Substitutions in a minibinder against a Microbacteriaceae effector-binding domain-containing protein

The target is an effector-binding domain-containing protein from Microbacteriaceae.

Target sequence: MPESAPVVELKPLPAVSLHEVVDTAPGFGPENIAPLIGPLYGRLVPALDQAGVPVRDPSTIYYTGDGSMLDADGTVQVHVGFPAEEGDAGGAFDTVQLEQVPLAATLVHLGTMDGIGDSWMALNAWVEQNGYRFAGACREVYLVSESESQEDWVTELQWPVERIG

Starting minibinder sequence: PSEEEFRRALRDPRDIGELVIFISRSLRAREFERAERLIRVLGRYDRDLAAYYRRALRGVRSGELEPRPVRIATRYGPNDLSQFERRER

Computed backbone of the complex, before any changes:
Amino acid sequence: MPESAPVVELKPLPAVSLHEVVDTAPGFGPENIAPLIGPLYGRLVPALDQAGVPVRDPSTIYYTGDGSMLDADGTVQVHVGFPAEEGDAGGAFDTVQLEQVPLAATLVHLGTMDGIGDSWMALNAWVEQNGYRFAGACREVYLVSESESQEDWVTELQWPVERIG
Amino acid sequence: PSEEEFRRALRDPRDIGELVIFISRSLRAREFERAERLIRVLGRYDRDLAAYYRRALRGVRSGELEPRPVRIATRYGPNDLSQFERRER
Repeated sequence: MPESAPVVELKPLPAVSLHEVVDTAPGFGPENIAPLIGPLYGRLVPALDQAGVPVRDPSTIYYTGDGSMLDADGTVQVHVGFPAEEGDAGGAFDTVQLEQVPLAATLVHLGTMDGIGDSWMALNAWVEQNGYRFAGACREVYLVSESESQEDWVTELQWPVERIG
Repeated sequence: PSEEEFRRALRDPRDIGELVIFISRSLRAREFERAERLIRVLGRYDRDLAAYYRRALRGVRSGELEPRPVRIATRYGPNDLSQFERRER
């Protein structure tokens, strides 16, 4: 009997503005990414505070650079951000706009971050098997991230795509 | 933080993120001696950030600042920091 499969949805993504800070990981593996996350937030939240800018949910982490999601050897820029609004002051952070995406493959990851790599792999496999190719930086949107145990976490994985052919 | 978490963070912090999270929690709990010791450890890694939290500690202790929790999306462990709002006179 087959297990319940994760559901990939194809949908556009709206433009979103973020206040962000960035650091570079030597690769995409969890051992390379996880140690950067706390320190990145630890840079960003004080900087927003000093600028008088309130922190707004949900946070977004997104990835750029030469590395592949599946290639632990490629370097990756890890961006940690919170929503920005017009009129916010600047500070020791960058303010960027992620442009509207016409089509993204999305998948909701429930629960702990230990399994997020499997969710990314499932999303990657779906995209390749269904006649799409990757067309932009992948993103993690932390819709619910309240508990320390991460049991109630809801994370939307988003990968811009375009149809082959 | 628990007493065990606090002692470990003084001795062998996981990273700067852990330190600032524990500092934030200590300030919200008005545990100023704990916060001060963690800030001193933070200063070994990032002097500017430690200075920021030293100013926050003074403001919270004096009543000038009120710490407000801020959710963050850590991979594991605690998921909150603080912003510090000025109180009206």

All structures and binding outcomes described here are computed predictions rather than measurements.

The first round puts threonine in place of binder Ala73 and aspartate in place of Thr74, both in the first strand. Ala73 rests against target Tyr41 and Tyr142, its backbone hydrogen bonding to Tyr41, while Thr74 only grazes the target. The variant's predicted binding falls far below that of the starting design, which remains the reference. No reliable pose emerges. Crowding at 73 or a poorly accommodated charge at 74 could be responsible.

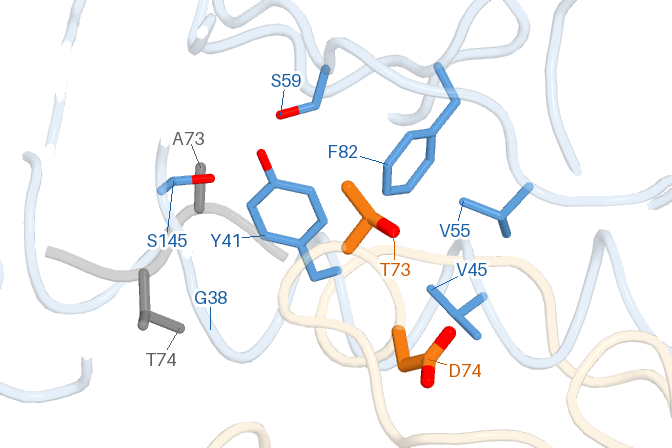
Threonine at 73 and aspartate at 74, laid onto the reference pose near target Tyr41, Phe82 and Ser145, with old side chains gray, new ones orange and target residues blue. Dashes in these pictures mark polar contacts in a single prediction; the discussion ignores those that don't recur across predictions.

Round two places isoleucine at Val70, a first-strand residue touching target Val45 and Val55. Per the model, binding moves neither up nor down appreciably, and the reference stands. Isoleucine meets the same two valines, so its extra carbon seems to add little.

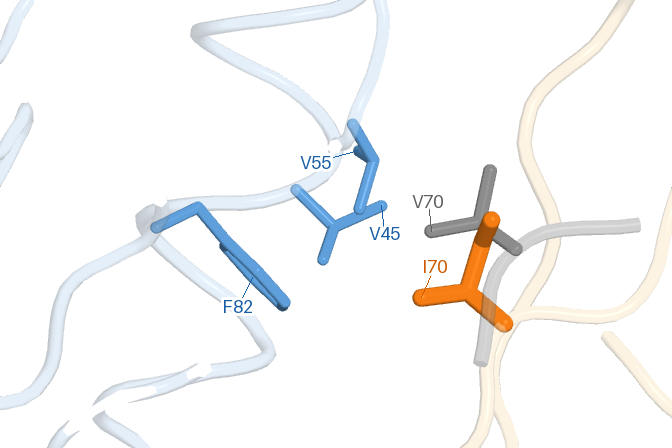
Isoleucine in place of Val70, with target Val45, Val55 and Phe82.

Round three tests glutamate in place of binder Ser82, which brushes target Val45 from the second strand. The model says this weakens the interface. Glutamate remains just as peripheral. Binder Arg71 loses its salt bridges and Ala73 its hydrogen bond, but both changes also occur harmlessly in round two, so the contacts do not explain the decline.

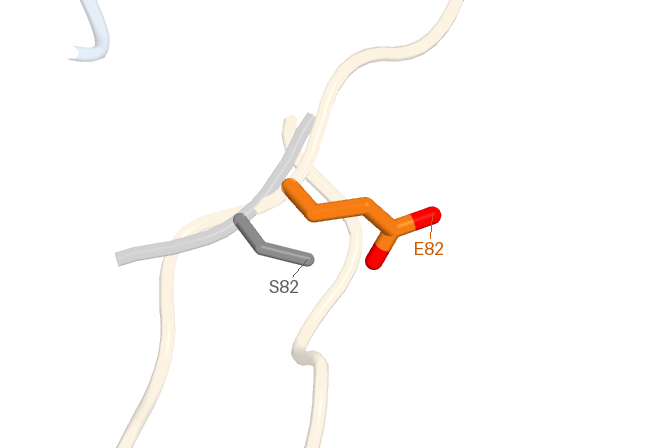
Glutamate in place of Ser82, with no target residue close enough to draw.

Round four puts methionine in place of first-strand Arg71, which forms salt bridges with target Asp57 and Glu146 and lies against Ser145. Were the binder to adopt it, the expected result would be a large loss of binding. The pose shifts, methionine only skims Ser145, and binder Ala73 leaves target Tyr41. A neutral side chain probably suits this acidic patch poorly.

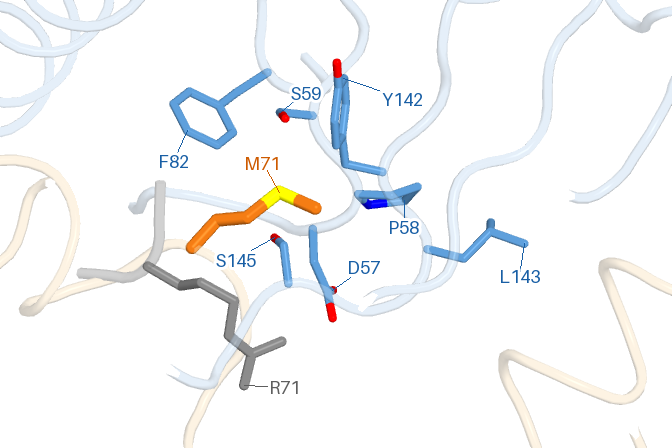
Methionine in place of Arg71, with target Asp57, Ser59 and Ser145.

In round five, methionine replaces second-strand Phe84, whose backbone hydrogen bonds to target Asp49. The substitution sharply weakens predicted affinity. The model cannot place the variant with confidence, and the backbone bond, which methionine could also make, offers no explanation.

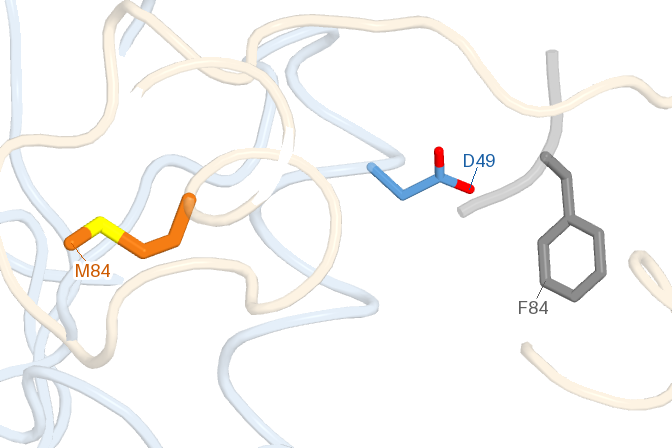
Methionine in place of Phe84, laid onto the reference pose beside target Asp49.

Round six puts lysines in place of binder Ile72, which touches target Tyr41, and Ala73, which touches Tyr41 and Tyr142. In computed binding, the variant greatly underperforms the reference, and its pose is uncertain. Long, charged side chains may fit badly on this aromatic surface, although neither substitution is tested alone.

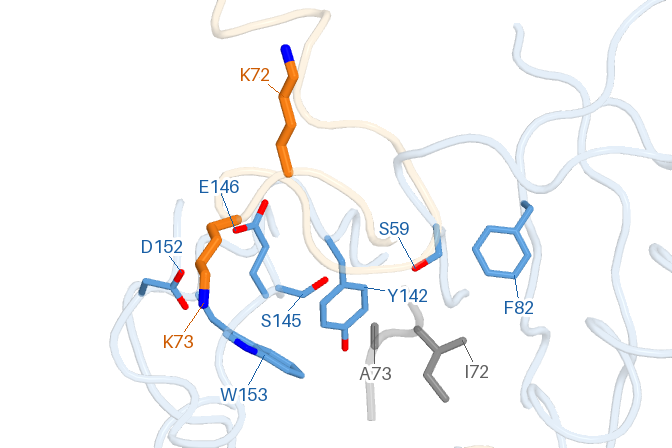
Lysines at 72 and 73, laid onto the reference pose near target Phe82, Tyr142 and Trp153.

Round seven alters the second strand, with methionine in place of Pro78 and threonine in place of Gln83. Pro78 touches target Glu148; Gln83 contacts target Asp49 and Val55 and hydrogen bonds to the backbone of Val53 and Val55. Per the model, binding moves upward, and the variant becomes the reference. Met78 has no steady partner and Thr83 keeps only the Asp49 contact, so the contacts leave the gain unexplained. Removing proline and adding threonine could both favor a regular strand, but their contributions cannot be separated.

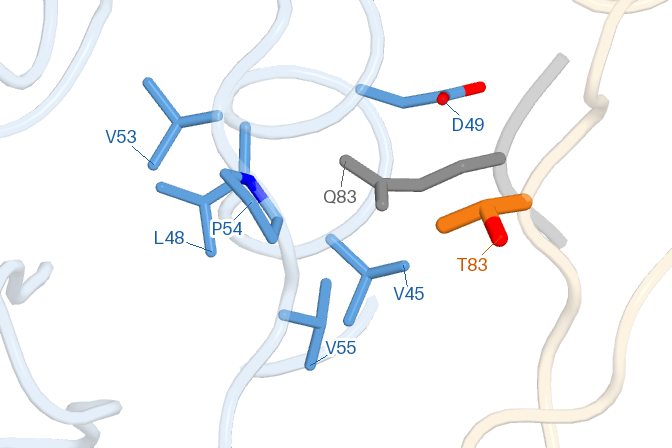
Threonine in place of Gln83, with target Asp49, Val53 and Val55.

Round eight tries glycine in place of binder Ala73, which still lies against target Tyr41 and Tyr142. The model indicates a stronger interface, and this design is the new reference. The pose shifts, and the Gly73 backbone hydrogen bonds to target Ser145. Binder Ile72 reaches target Phe82 and binder Thr74 settles on target Tyr41 and Ile61, while binder Val70 and Arg71 give up some contacts. Glycine's small size and flexibility plausibly let the strand seat more closely, consistent with the losses when larger residues occupy this position.

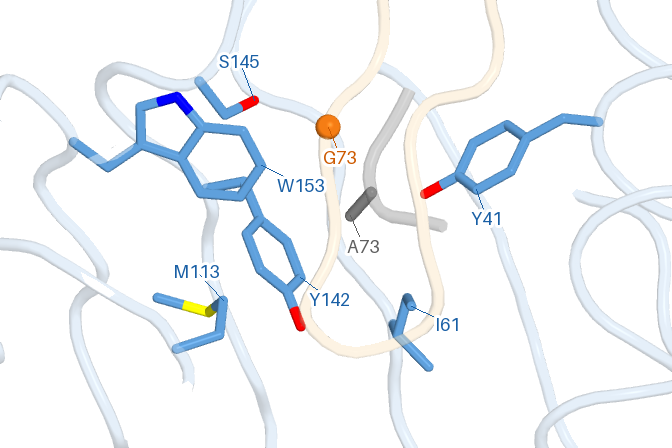
Glycine in place of Ala73, with target Tyr41, Tyr142 and Ser145.

Round nine puts lysine in place of binder Arg55, a fourth-helix residue in glancing contact with target Gln50. Adopting it would bring essentially no change in predicted binding, and it is not retained. Lysine makes no lasting contact, suggesting that this position contributes little directly.

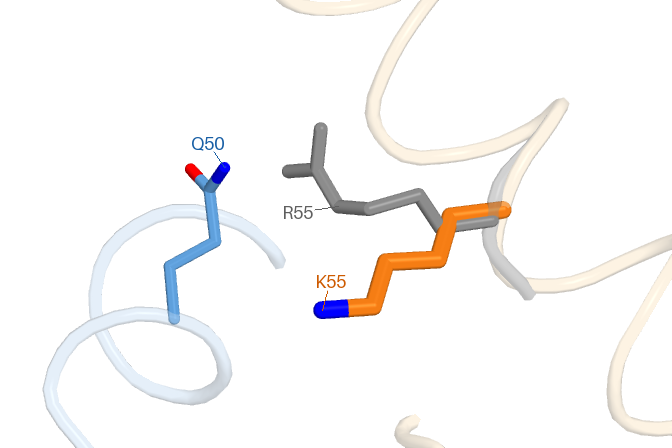
Lysine in place of Arg55, with target Gln50.

Round ten combines tyrosine in place of second-helix Val20, which grazes target Gly42, with isoleucine in place of second-strand Asn79, now resting on target Tyr41. The pair lowers computed affinity. Tyr20 meets target Pro39 and Gly42, and Ile79 meets Ile37 and Tyr41. However, binder Gly73 loses its bond to the backbone of target Ser145, and binder Asp15 and Thr74 part from target Pro39 and Tyr142, respectively. These losses may outweigh the added nonpolar contact.

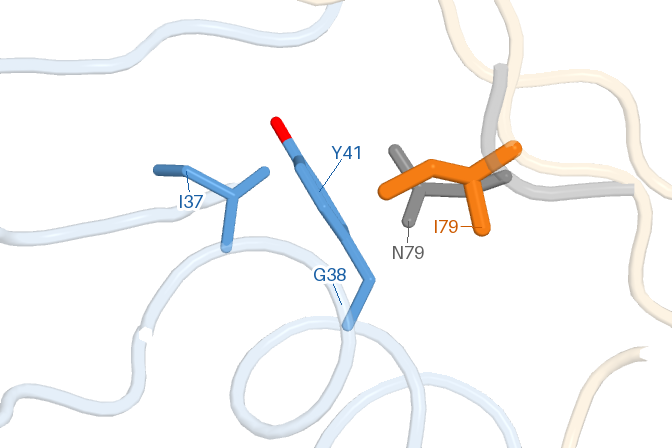
Isoleucine in place of Asn79, with target Ile37, Gly38 and Tyr41.

Round eleven puts methionine in place of fourth-helix Tyr52 and lysine in place of Arg71. Tyr52 lies against target Pro46, Asp49 and Gln50 and hydrogen bonds to Asp49; Arg71 now touches target Glu146. The variant's modelled binding parallels that of the reference, which is kept. Met52 retains only Pro46 and Gln50, while salt bridges join Lys71 to target Glu148 and binder Asp46 to target Arg43, perhaps offsetting the lost hydrogen bond.

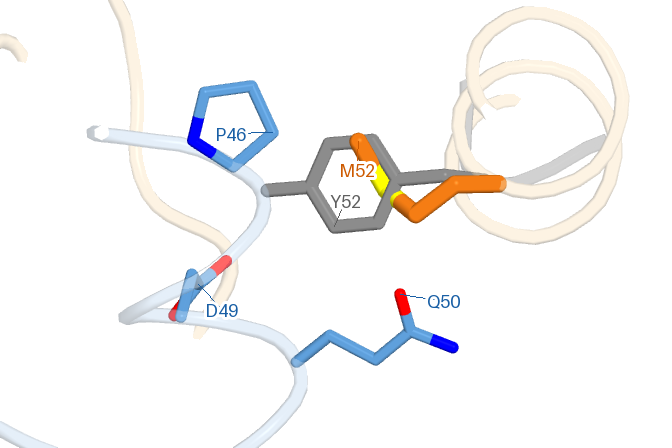
Methionine in place of Tyr52, with target Pro46, Asp49 and Gln50.

Round twelve tests alanine in place of fourth-helix Tyr53, which touches target Pro46, and leucine in place of Ile72, which touches target Tyr41 and Phe82. Per the model, binding moves steeply downward. The binder shifts, Ala53 has no stable contact, and Leu72 scarcely reaches Tyr41. Losing the aromatic ring, changing the branching at 72, or both may unsettle the nonpolar packing.

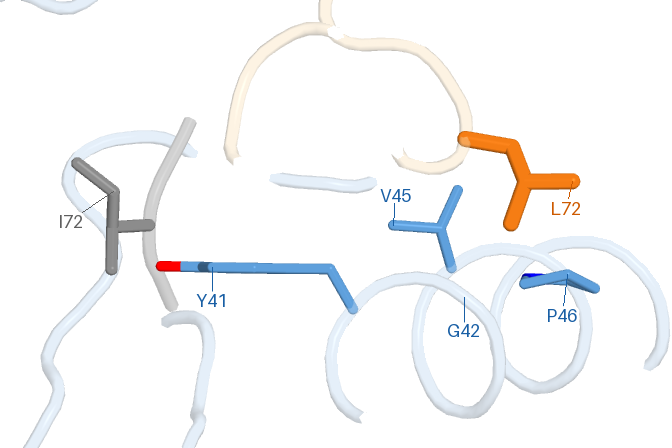
Leucine in place of Ile72, with the old binder laid onto the new pose near target Tyr41, Val45 and Pro46.

Round thirteen puts isoleucine in place of Tyr52, the partner of target Pro46, Asp49 and Gln50, together with lysine in place of Arg71, beside target Glu146. The model says the interface stays about as strong, and the reference is unchanged. Ile52 keeps only Gln50, and Lys71 lightly brushes the target's acidic loop. With no new salt bridge to compensate here, the Tyr52 hydrogen bond appears dispensable.

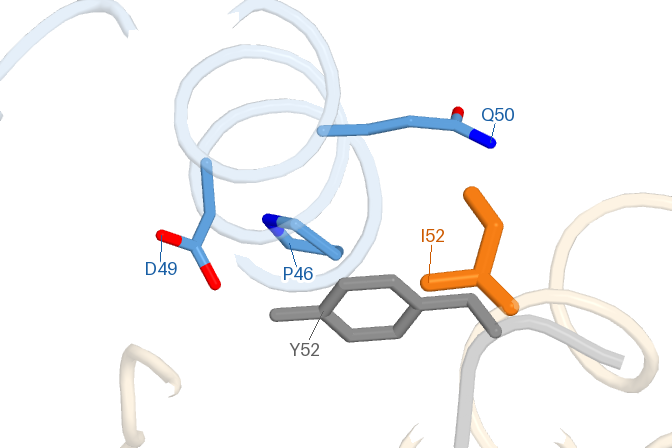
Isoleucine in place of Tyr52, with target Pro46, Asp49 and Gln50.

Round fourteen introduces phenylalanines in place of fourth-helix Leu49, which contacts target Pro46, and second-strand Leu81, which contacts target Tyr41 and Val45. Were the binder to take both, a loss of binding would be expected. Yet contacts grow: Phe49 adds target Arg43 and Phe81 adds target Gly42. One ring or both may fit awkwardly despite touching more surface.

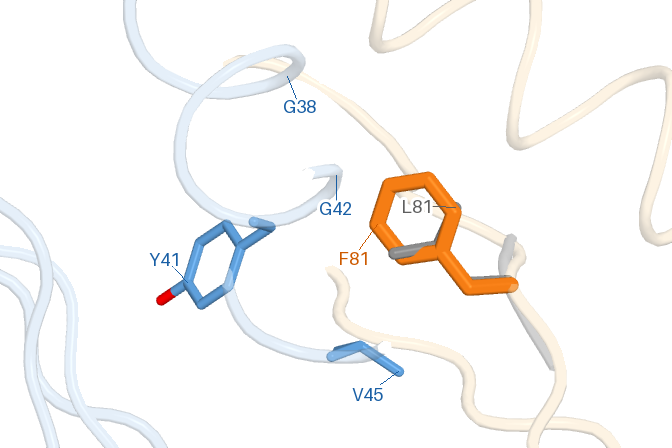
Phenylalanine in place of Leu81, with target Tyr41, Gly42 and Val45.

Round fifteen tries methionine in place of Phe84 on the current reference, where its backbone still bonds to target Asp49. This leaves predicted affinity about as it is and is not carried forward. The backbone bond persists. The contrast with round five suggests that tolerance here depends on the rest of the binder.

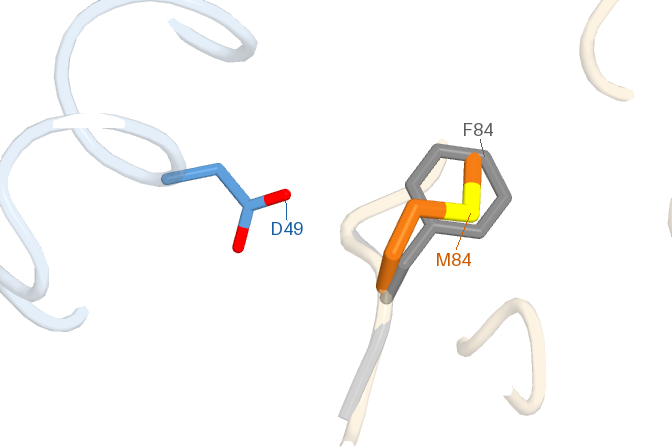
Methionine in place of Phe84, with target Asp49.

Round sixteen tests phenylalanine alone in place of binder Leu49, beside target Pro46. The variant's predicted binding roughly matches the reference, which stays. Phe49 spans target Gly42, Arg43 and Pro46, while binder Tyr53 loses Pro46, possibly an even trade. The decline in round fourteen therefore probably stems from Phe81 or from the two rings together.

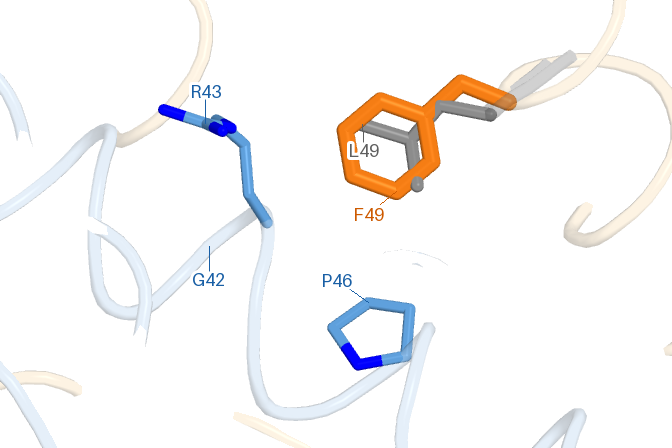
Phenylalanine in place of Leu49, with target Gly42, Arg43 and Pro46.

The best design overall is that of round eight, carrying Gly73, Met78 and Thr83. It is predicted to bind better than the starting design, with a confidently modelled interface.

Final sequence: PSEEEFRRALRDPRDIGELVIFISRSLRAREFERAERLIRVLGRYDRDLAAYYRRALRGVRSGELEPRPVRIGTRYGMNDLSTFERRER

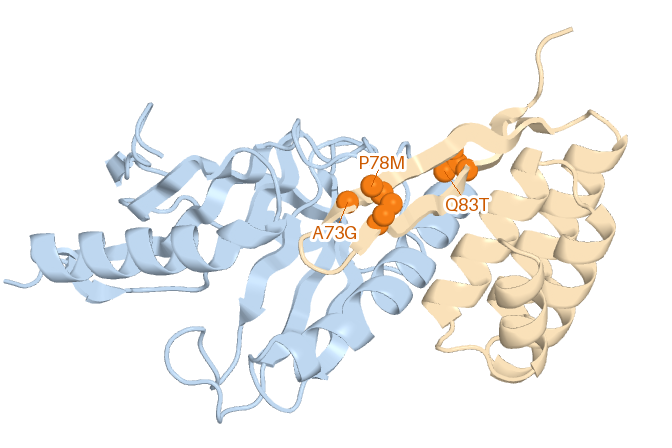
The whole final complex, with the target pale blue, the binder pale orange and side chains that differ from the start as orange spheres.

The predictions favor a binder whose strands lie closely over the surface around target Tyr41. They prefer glycine at 73, bonded through its backbone to target Ser145, with Ile72, Thr74 and Leu81 supplying moderately sized side chains for packing. Met78 and Thr83 are favored as a pair. In the intervening loop, Arg75 forms a salt bridge with target Glu140, and Tyr76 sits among target Pro30, Ile33, Ile37 and Ile61 while hydrogen bonding to Tyr63, although neither binder residue is varied. The fourth helix covers target Pro46 with Leu49, Tyr52 and Tyr53. Binder positions 49, 52 and 70 tolerate the other nonpolar residues tried, and 71 appears to need a positive charge near the target's acidic loop.

The predictions disfavor methionine at binder position 71 and glutamate at 82. They also disfavor the paired substitutions that enlarge 73 while charging a neighbor, join Ala53 with Leu72, join Tyr20 with Ile79, or put rings at both 49 and 81. A close fit appears to matter more to this target than added contact.